The nanobody in this study covered a compact patch on the small ribosomal subunit protein bS20 from Candidatus Dojkabacteria. The patch lay where a helix ended and turned into a short loop, close to the helix at the end of the chain. It presented small alanine, serine and glycine residues, bordered by acidic aspartates and a lysine.

Target sequence, possibly one domain of the protein: MANTTSAKKAVRVSERRRSVNTRVSNSFKQARKAVTDAISAGDVKTAKSSLPKAYSQIDMAAKKGVIHKNTASRYKSRLSAKVKSAEATA

Starting nanobody: QVQLQESGGGLVQAGGSLRLSCAASGSISSIDTMGWYRQAPGKEREFVAAIFRAGSPYYADSVKGRFTISRDNAKNTVYLQMNSLKPEDTAVYYCAVRLTDNLVRAYWGQGTQVTVSS

In silico complex, binder last:
Amino acid sequence: MANTTSAKKAVRVSERRRSVNTRVSNSFKQARKAVTDAISAGDVKTAKSSLPKAYSQIDMAAKKGVIHKNTASRYKSRLSAKVKSAEATA
Amino acid sequence: QVQLQESGGGLVQAGGSLRLSCAASGSISSIDTMGWYRQAPGKEREFVAAIFRAGSPYYADSVKGRFTISRDNAKNTVYLQMNSLKPEDTAVYYCAVRLTDNLVRAYWGQGTQVTVSS
Repeated sequence: MANTTSAKKAVRVSERRRSVNTRVSNSFKQARKAVTDAISAGDVKTAKSSLPKAYSQIDMAAKKGVIHKNTASRYKSRLSAKVKSAEATA
Repeated sequence: QVQLQESGGGLVQAGGSLRLSCAASGSISSIDTMGWYRQAPGKEREFVAAIFRAGSPYYADSVKGRFTISRDNAKNTVYLQMNSLKPEDTAVYYCAVRLTDNLVRAYWGQGTQVTVSS
């Protein structure tokens, strides 16, 4: 006979895992947005100072499997290029 | 070409308020982003605030809660309401705009002096 306690535990574990993945996904997206918003506003200094946190959150997302490591590398490269371009035109 | 006319600077006591204005004129298609920068003696020019065409404001951390940016698209004018002014806000304030047809190019004003005495 199926164990209803095990079924309840499995649901709880799945909900925690989804919550963590959502938090990790939101965190890296927010960190990326902080850099791109600063660039769009013309706040190059803040865009530069926000890069380390964005890199850290992108790398964490890859570590947790929210994004692939190749995607993480591409995101970091594109952010760095956008900041460098903004510095050149400022 | 685009001309920017800043106004509203002056001398004010700490805790006081000033309102800066910047009107854009000339051969303008449409203004996308309008903003303010400042440069204190001996310091690098720093970003203060910007406002996008849709009206979304963006502030430097050092001015959040004290400064309010707004724009009047019909007049091509941006405003900076500066409240609770501190001596650290003393600087030349520069207006900058970006047009919708070239978002990477900024046009700059000549600056207006703001002096906050303690």

Residues are numbered sequentially along each chain, not by an antibody numbering scheme. All structures and binding effects described here came from computation, not experiment.

In the starting model, the nanobody gathered around the target's Ala41. Its CDR2 residues Ala50, Phe52 and Tyr58 all lay against that alanine, as did framework Phe47, while framework Tyr37 formed a hydrogen bond with the backbone of the target's Gly42. Each variant was built from the best design so far, called the template, and compared with it. Every change was made in the nanobody.

## Variant 1: Y58A

Y58A made the modelled interaction weaker. In CDR2, Tyr58 had rested against the target's Ala38, Ala41 and Asp43 and formed a hydrogen bond with Asp43. With alanine there, the nanobody could not be placed reliably on the target. A methyl group has neither the broad face of the ring nor its hydroxyl, so it probably left this stretch uncovered. The starting design remained the template.

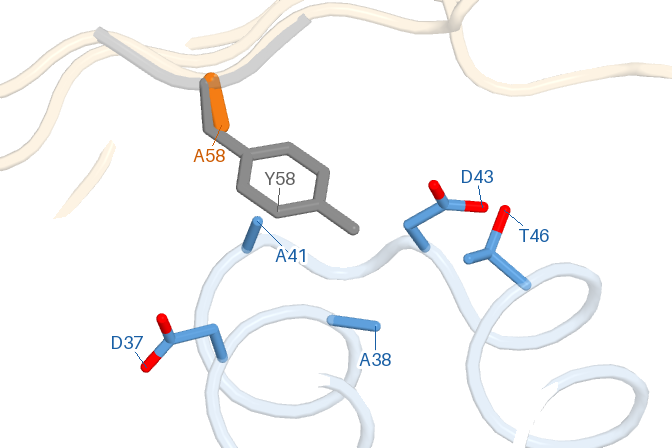
Y58A laid onto the template's pose, with the old side chain in gray, the new one in orange, and target residues including Ala38, Ala41 and Asp43 in blue. These views use one predicted model apiece and draw its polar contacts as dashes; the text goes by what most predictions agree on, which may be fewer bonds.

## Variant 2: F52W

With F52W, the modelled interface deteriorated. Phe52, also in CDR2, had lain over the target's Ser40 and Ala41, whereas the tryptophan variant had no dependable binding position. Tryptophan keeps the aromatic character but adds a second ring, which may have been too bulky so close to the helix. The change was dropped.

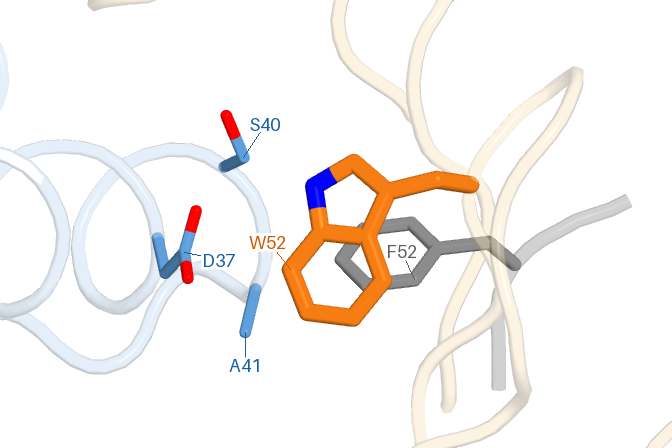
F52W beside the target's Asp37, Ser40 and Ala41.

## Variant 3: V104L

The modelled interaction got stronger with V104L. Val104 in CDR3 had only grazed the target's Thr89. Leucine settled against Ser85, Ala86 and Thr89 on the terminal helix, and its backbone formed a hydrogen bond with Thr89. One carbon longer than valine and still nonpolar, it apparently had the reach to engage this second helix. This variant became the template.

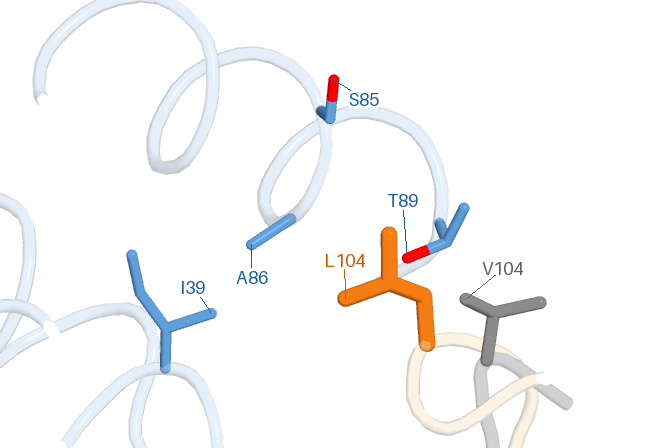
V104L near the target's Ile39, Ser85, Ala86 and Thr89.

## Variant 4: F52E

F52E was expected to hurt considerably. Where Phe52 had covered the target's Ser40 and Ala41, glutamate left the complex without a well-defined arrangement. A carboxylate is costly to remove from water, and neither of those target residues offered a compensating charge. Repulsion from the target's nearby Asp37 may have added to the cost. Phenylalanine stayed.

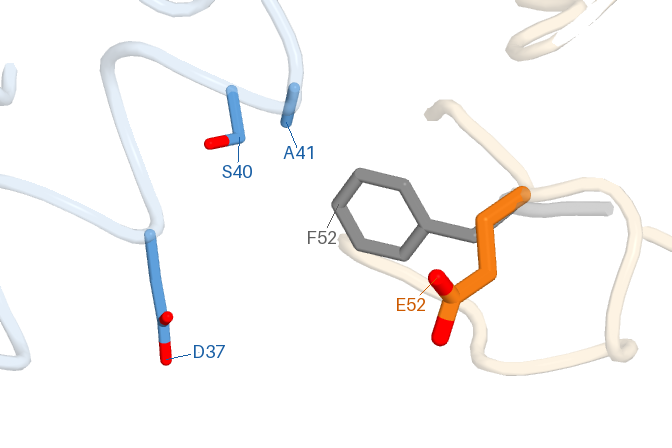
F52E laid onto the template's pose, near the target's Asp37, Ser40 and Ala41.

## Variant 5: F52P

The modelled interaction also became much weaker with F52P. The phenylalanine's contacts with the target's Ser40 and Ala41 gave way to an uncertain placement of the whole nanobody. Proline is largely nonpolar, but its ring folds back onto the backbone, giving it little reach and restricting the chain's shape. Either property could have disturbed CDR2, and the template was kept.

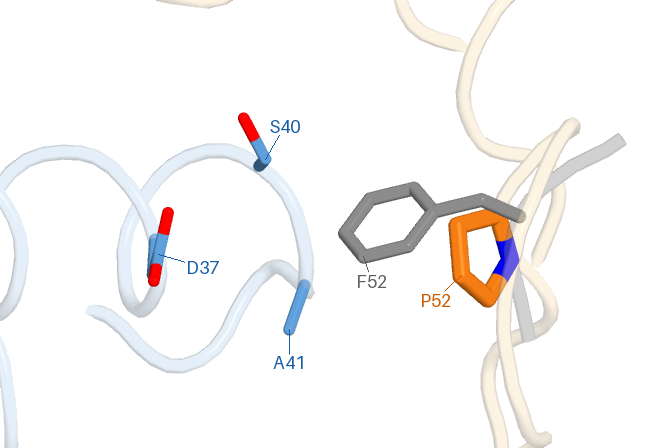
F52P with the target's Asp37, Ser40 and Ala41.

## Variant 6: A50V+Y58D

Under A50V+Y58D, the modelled interface deteriorated sharply. In the template, Ala50 touched the target's Ala41, while Tyr58 spanned Asp37, Ala38, Ala41 and Asp43 and was hydrogen-bonded to Asp43. No trustworthy complex emerged for the variant. Valine may have crowded Ala41, and aspartate replaced a broad ring with a negative charge near the target's own aspartates. Because the changes came together, their shares of the loss could not be separated. Neither was kept.

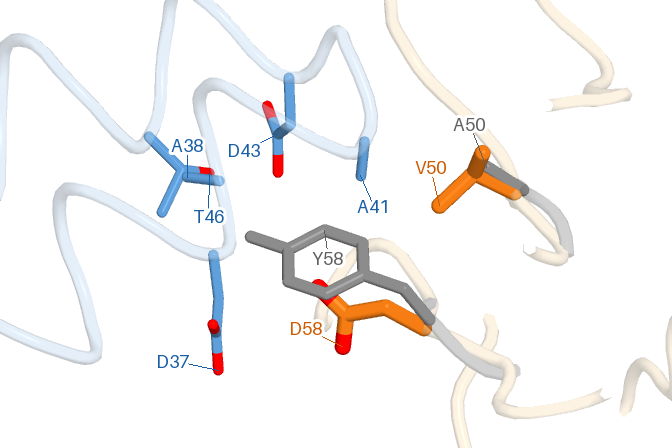
A50V+Y58D laid onto the template's pose, with target residues including Asp37, Ala38, Ala41 and Asp43.

## Variant 7: A50P

A50P was expected to hurt. Proline still touched the target's Ala41, as alanine had, but the surrounding contacts shifted. The nanobody's Tyr37 moved its hydrogen bond from the backbone of Gly42 to that of Ala41, and came to rest against Ala41. Phe47 lost contact with both of these target residues, while Phe52 gained contact with Asp37. Proline seems to have nudged the nanobody into a poorer fit, showing how a residue can keep its own contact yet unsettle its neighbours. Ala50 was retained.

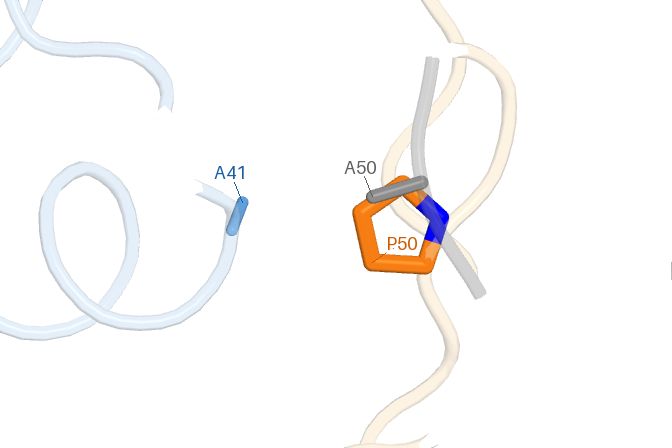
A50P next to the target's Ala41.

## Variant 8: L104D

L104D left the modelled interaction far weaker. Leu104 had lain along the target's Ser85, Ala86 and Thr89, with a backbone hydrogen bond to Thr89, but the aspartate variant could not be docked with any certainty. Aspartate branches at the same point as leucine, yet it is smaller and charged. Together with the earlier result for valine, this suggested that the uncharged patch favored a nonpolar side chain of sufficient length. Leucine remained.

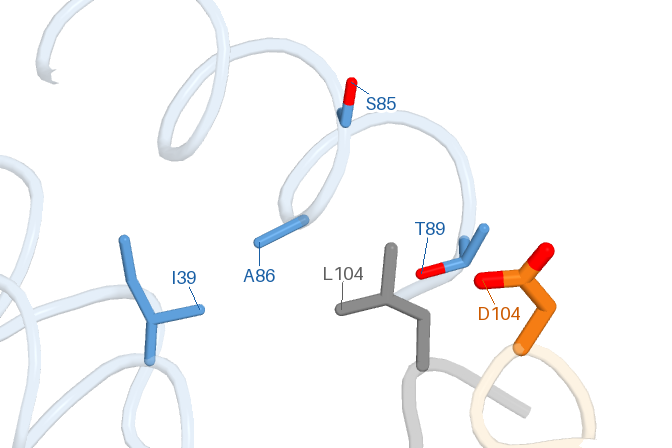
L104D laid onto the template's pose, near the target's Ile39, Ser85, Ala86 and Thr89.

## Variant 9: T33H+R98F

The pair T33H+R98F was expected to hurt badly. Thr33 in CDR1 had only brushed the target's Ser40, and Arg98 in CDR3 had been in marginal contact with Ala41 and Gly42. With both replaced, the binding position was unresolved. Each change put a rigid ring near the end of the target helix, where room may have been limited, but this variant could not show which mattered. Both were discarded.

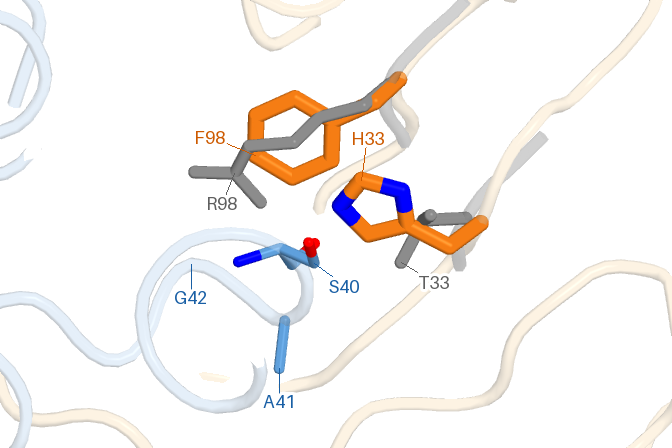
T33H+R98F laid onto the template's pose, beside the target's Ser40, Ala41 and Gly42.

## Variant 10: R98Y

R98Y alone made the modelled interface deteriorate greatly. Although Arg98 had only skimmed the target's Ala41 and Gly42, tyrosine in its place left no reliable complex. Such light contacts did not explain so large a loss. Arginine's flexibility, its positive charge or a role in shaping CDR3 may have mattered, and the phenylalanine in the previous variant would have removed the same features. The template kept Arg98.

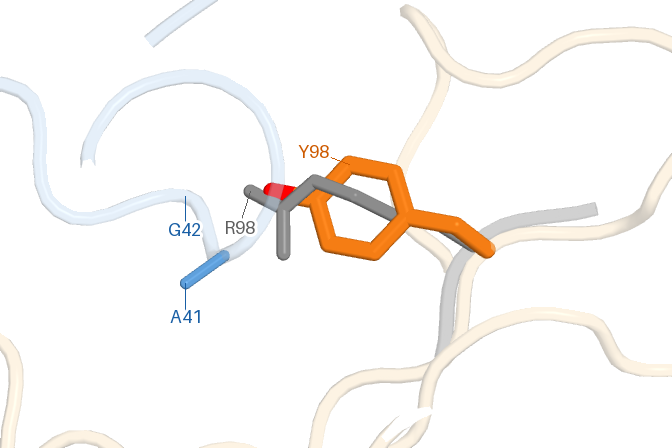
R98Y laid onto the template's pose, near the target's Ala41 and Gly42.

## Variant 11: F52L+L103V

With F52L+L103V, the modelled interaction got much stronger. Leu52 preserved the phenylalanine's contacts with the target's Ser40 and Ala41 and also reached Asp37. In CDR3, Val103 sat against Ser40, whereas Leu103 had made no consistent contact. The unchanged Thr33 now lay against Ser40 and Ala41 and formed a hydrogen bond with the backbone of Ser40.

Some contacts were given up. Phe47 left the target's Ala41, Tyr58 lost its hydrogen bond to Asp43, and Leu104 no longer nestled against Thr89. The smaller nonpolar side chains may have let the nanobody close more snugly around Ser40, outweighing those losses. Neither change was tested alone, so the credit belonged to the pair, and both entered the template.

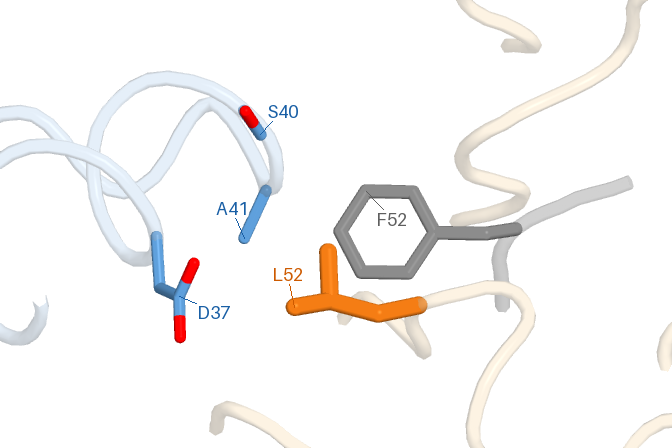
The F52L change of this pair, with the target's Asp37, Ser40 and Ala41.

## Variant 12: D32E

D32E improved the modelled interface. This CDR1 position made only glancing contact with the target's Ser40, both as aspartate and as glutamate. The change kept the negative charge and lengthened the side chain by one methylene group, but the contacts did not reveal why that helped. Glu32 was carried forward.

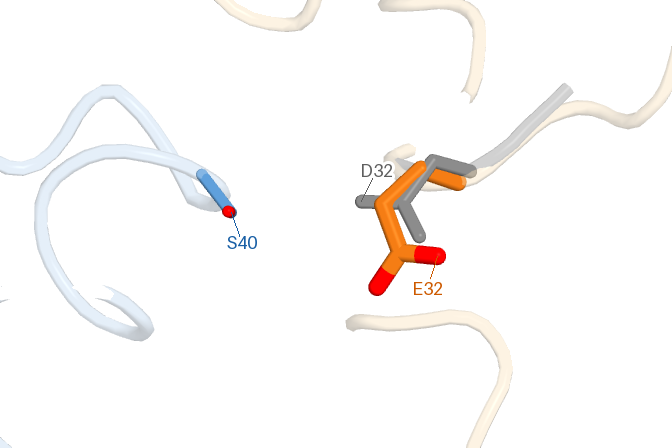
D32E near the target's Ser40.

## Variant 13: Y58L+Y59D

Y58L+Y59D weakened the modelled interaction substantially. Leu58 still touched the target's Ala38 and Ala41 but lacked the tyrosine's contacts with Asp37 and Asp43. The neighbouring Tyr59 had just reached Asp43, while Asp59 made no lasting contact. Elsewhere, the template's salt bridge between framework Asp61 and the target's Lys45 disappeared, and Phe47 shifted from Gly42 to Ala41. A new hydrogen bond from Tyr37 to the backbone of Ala41 and contact between Leu104 and Ser85 did not compensate.

Leucine probably covered too little surface, and the added negative charge may have been unfavorable near Asp43. The two effects could not be told apart, and both tyrosines stayed.

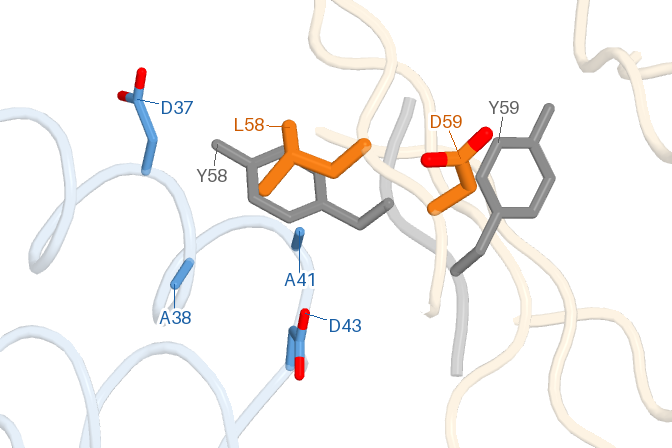
Y58L+Y59D with the target's Asp37, Ala38, Ala41 and Asp43.

## Variant 14: S30G

S30G left the modelled interaction essentially unchanged. Neither serine nor glycine at this CDR1 position made steady contact with the target, so removing the side chain apparently cost little and gained little. The template kept serine.

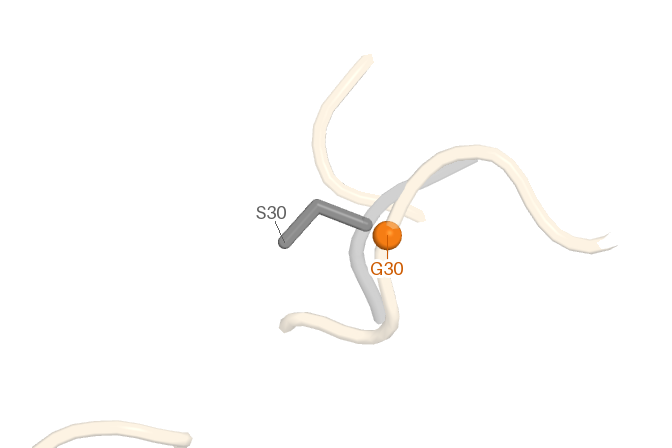
S30G, with no target residue close enough to be drawn.

## Variant 15: T33K

T33K was expected to hurt a great deal. In the template, Thr33 fitted against the target's Ser40 and Ala41 and was hydrogen-bonded to the backbone of Ser40. With lysine, the nanobody found no convincing position. Threonine offers a hydroxyl and a methyl group close to the main chain, which suits a close approach to a helix end. Lysine was probably too long for that space, and bulk may likewise have counted against the earlier histidine. The change was rejected.

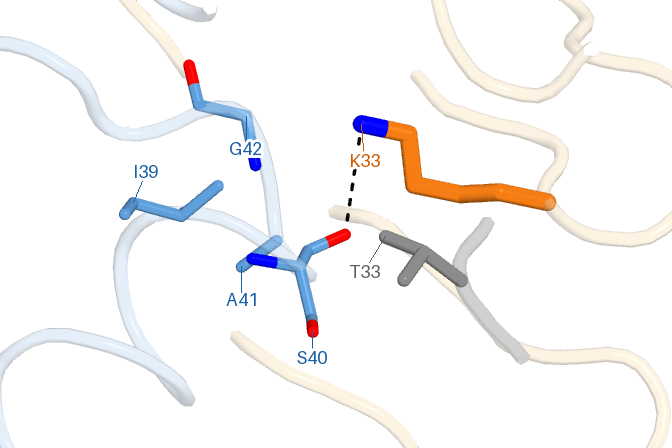
T33K laid onto the template's pose, near the target's Ile39, Ser40, Ala41 and Gly42.

## Variant 16: D101S

The modelled interface was about the same after D101S. Although it belonged to CDR3, this position had no persistent contact with the target before or after the change. Its negative charge therefore seemed to matter little, and the template was left as it was.

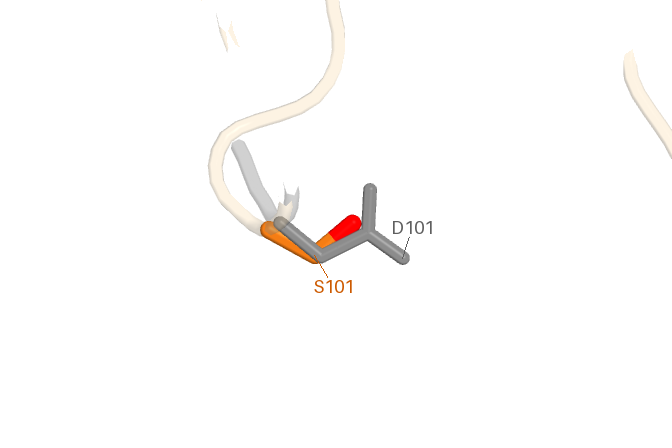
D101S, with no target residue near enough to appear.

## Variant 17: Y58K

Y58K caused a large deterioration of the modelled interface. Lysine formed a salt bridge with the target's Asp37 and still touched Ala41, but it lost the tyrosine's contacts with Ala38 and Asp43. The salt bridge from the nanobody's Asp61 to Lys45 was also lost, while Phe47 exchanged Gly42 for Ala41 and Leu104 gained contact with Ser85. A favorable charge pair apparently could not replace the ring's broad coverage, a reading consistent with every other replacement tried here. Tyr58 was kept.

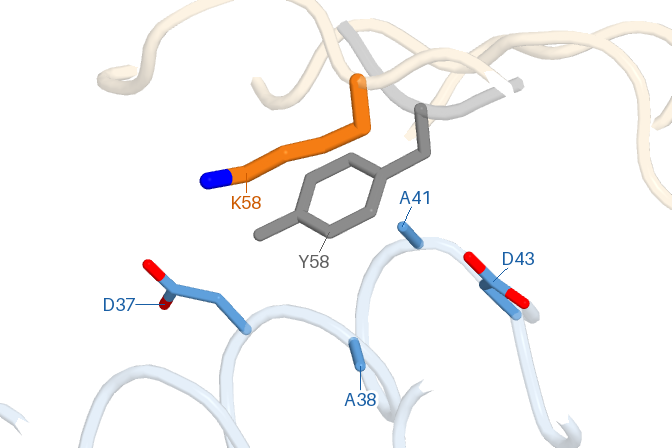
Y58K with the target's Asp37, Ala38, Ala41 and Asp43.

## What the predictions favored

The best design was variant 12, which carried D32E+F52L+L103V+V104L. Its modelled interaction was much stronger than that of the starting nanobody, and its interface was predicted with confidence.

Final nanobody: QVQLQESGGGLVQAGGSLRLSCAASGSISSIETMGWYRQAPGKEREFVAAILRAGSPYYADSVKGRFTISRDNAKNTVYLQMNSLKPEDTAVYYCAVRLTDNVLRAYWGQGTQVTVSS

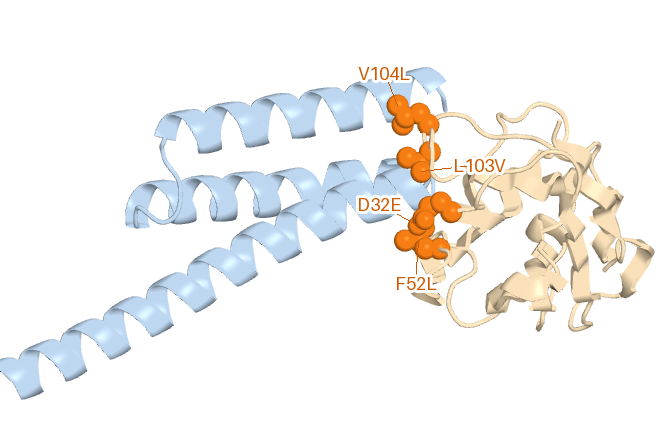
The whole final complex, with the target in pale blue, the nanobody in pale orange and the side chains that differ from the start as orange spheres.

The predictions favored a close fit around the target's Ser40 and Ala41. On the nanobody, this meant a compact, hydrogen-bonding threonine at position 33, a small alanine at 50, and the nonpolar pair of Leu52 and Val103. Beside them, position 58 was best served by tyrosine, whose ring spanned the target's Asp37, Ala38, Ala41 and Asp43 even without its original hydrogen bond.

At the target's loop, framework Tyr37 bonded to the backbone of Gly42 and Phe47 covered Gly42 and Asp43, while Asp61 paired with the nearby Lys45. These framework positions were never varied. On the terminal helix, the models preferred leucine at nanobody position 104, resting against Ala86 with a backbone hydrogen bond to Thr89. They also preferred Glu32 and Arg98 for reasons the contacts left unclear, and were indifferent to the changes tried at 30 and 101.

The predictions argued against introducing charge at nanobody positions 33, 52, 58 or 104, proline at 50 or 52, tryptophan at 52, or an aromatic ring at 98. Above all, they favored uncharged side chains sized to the small residues at the end of the target's helix.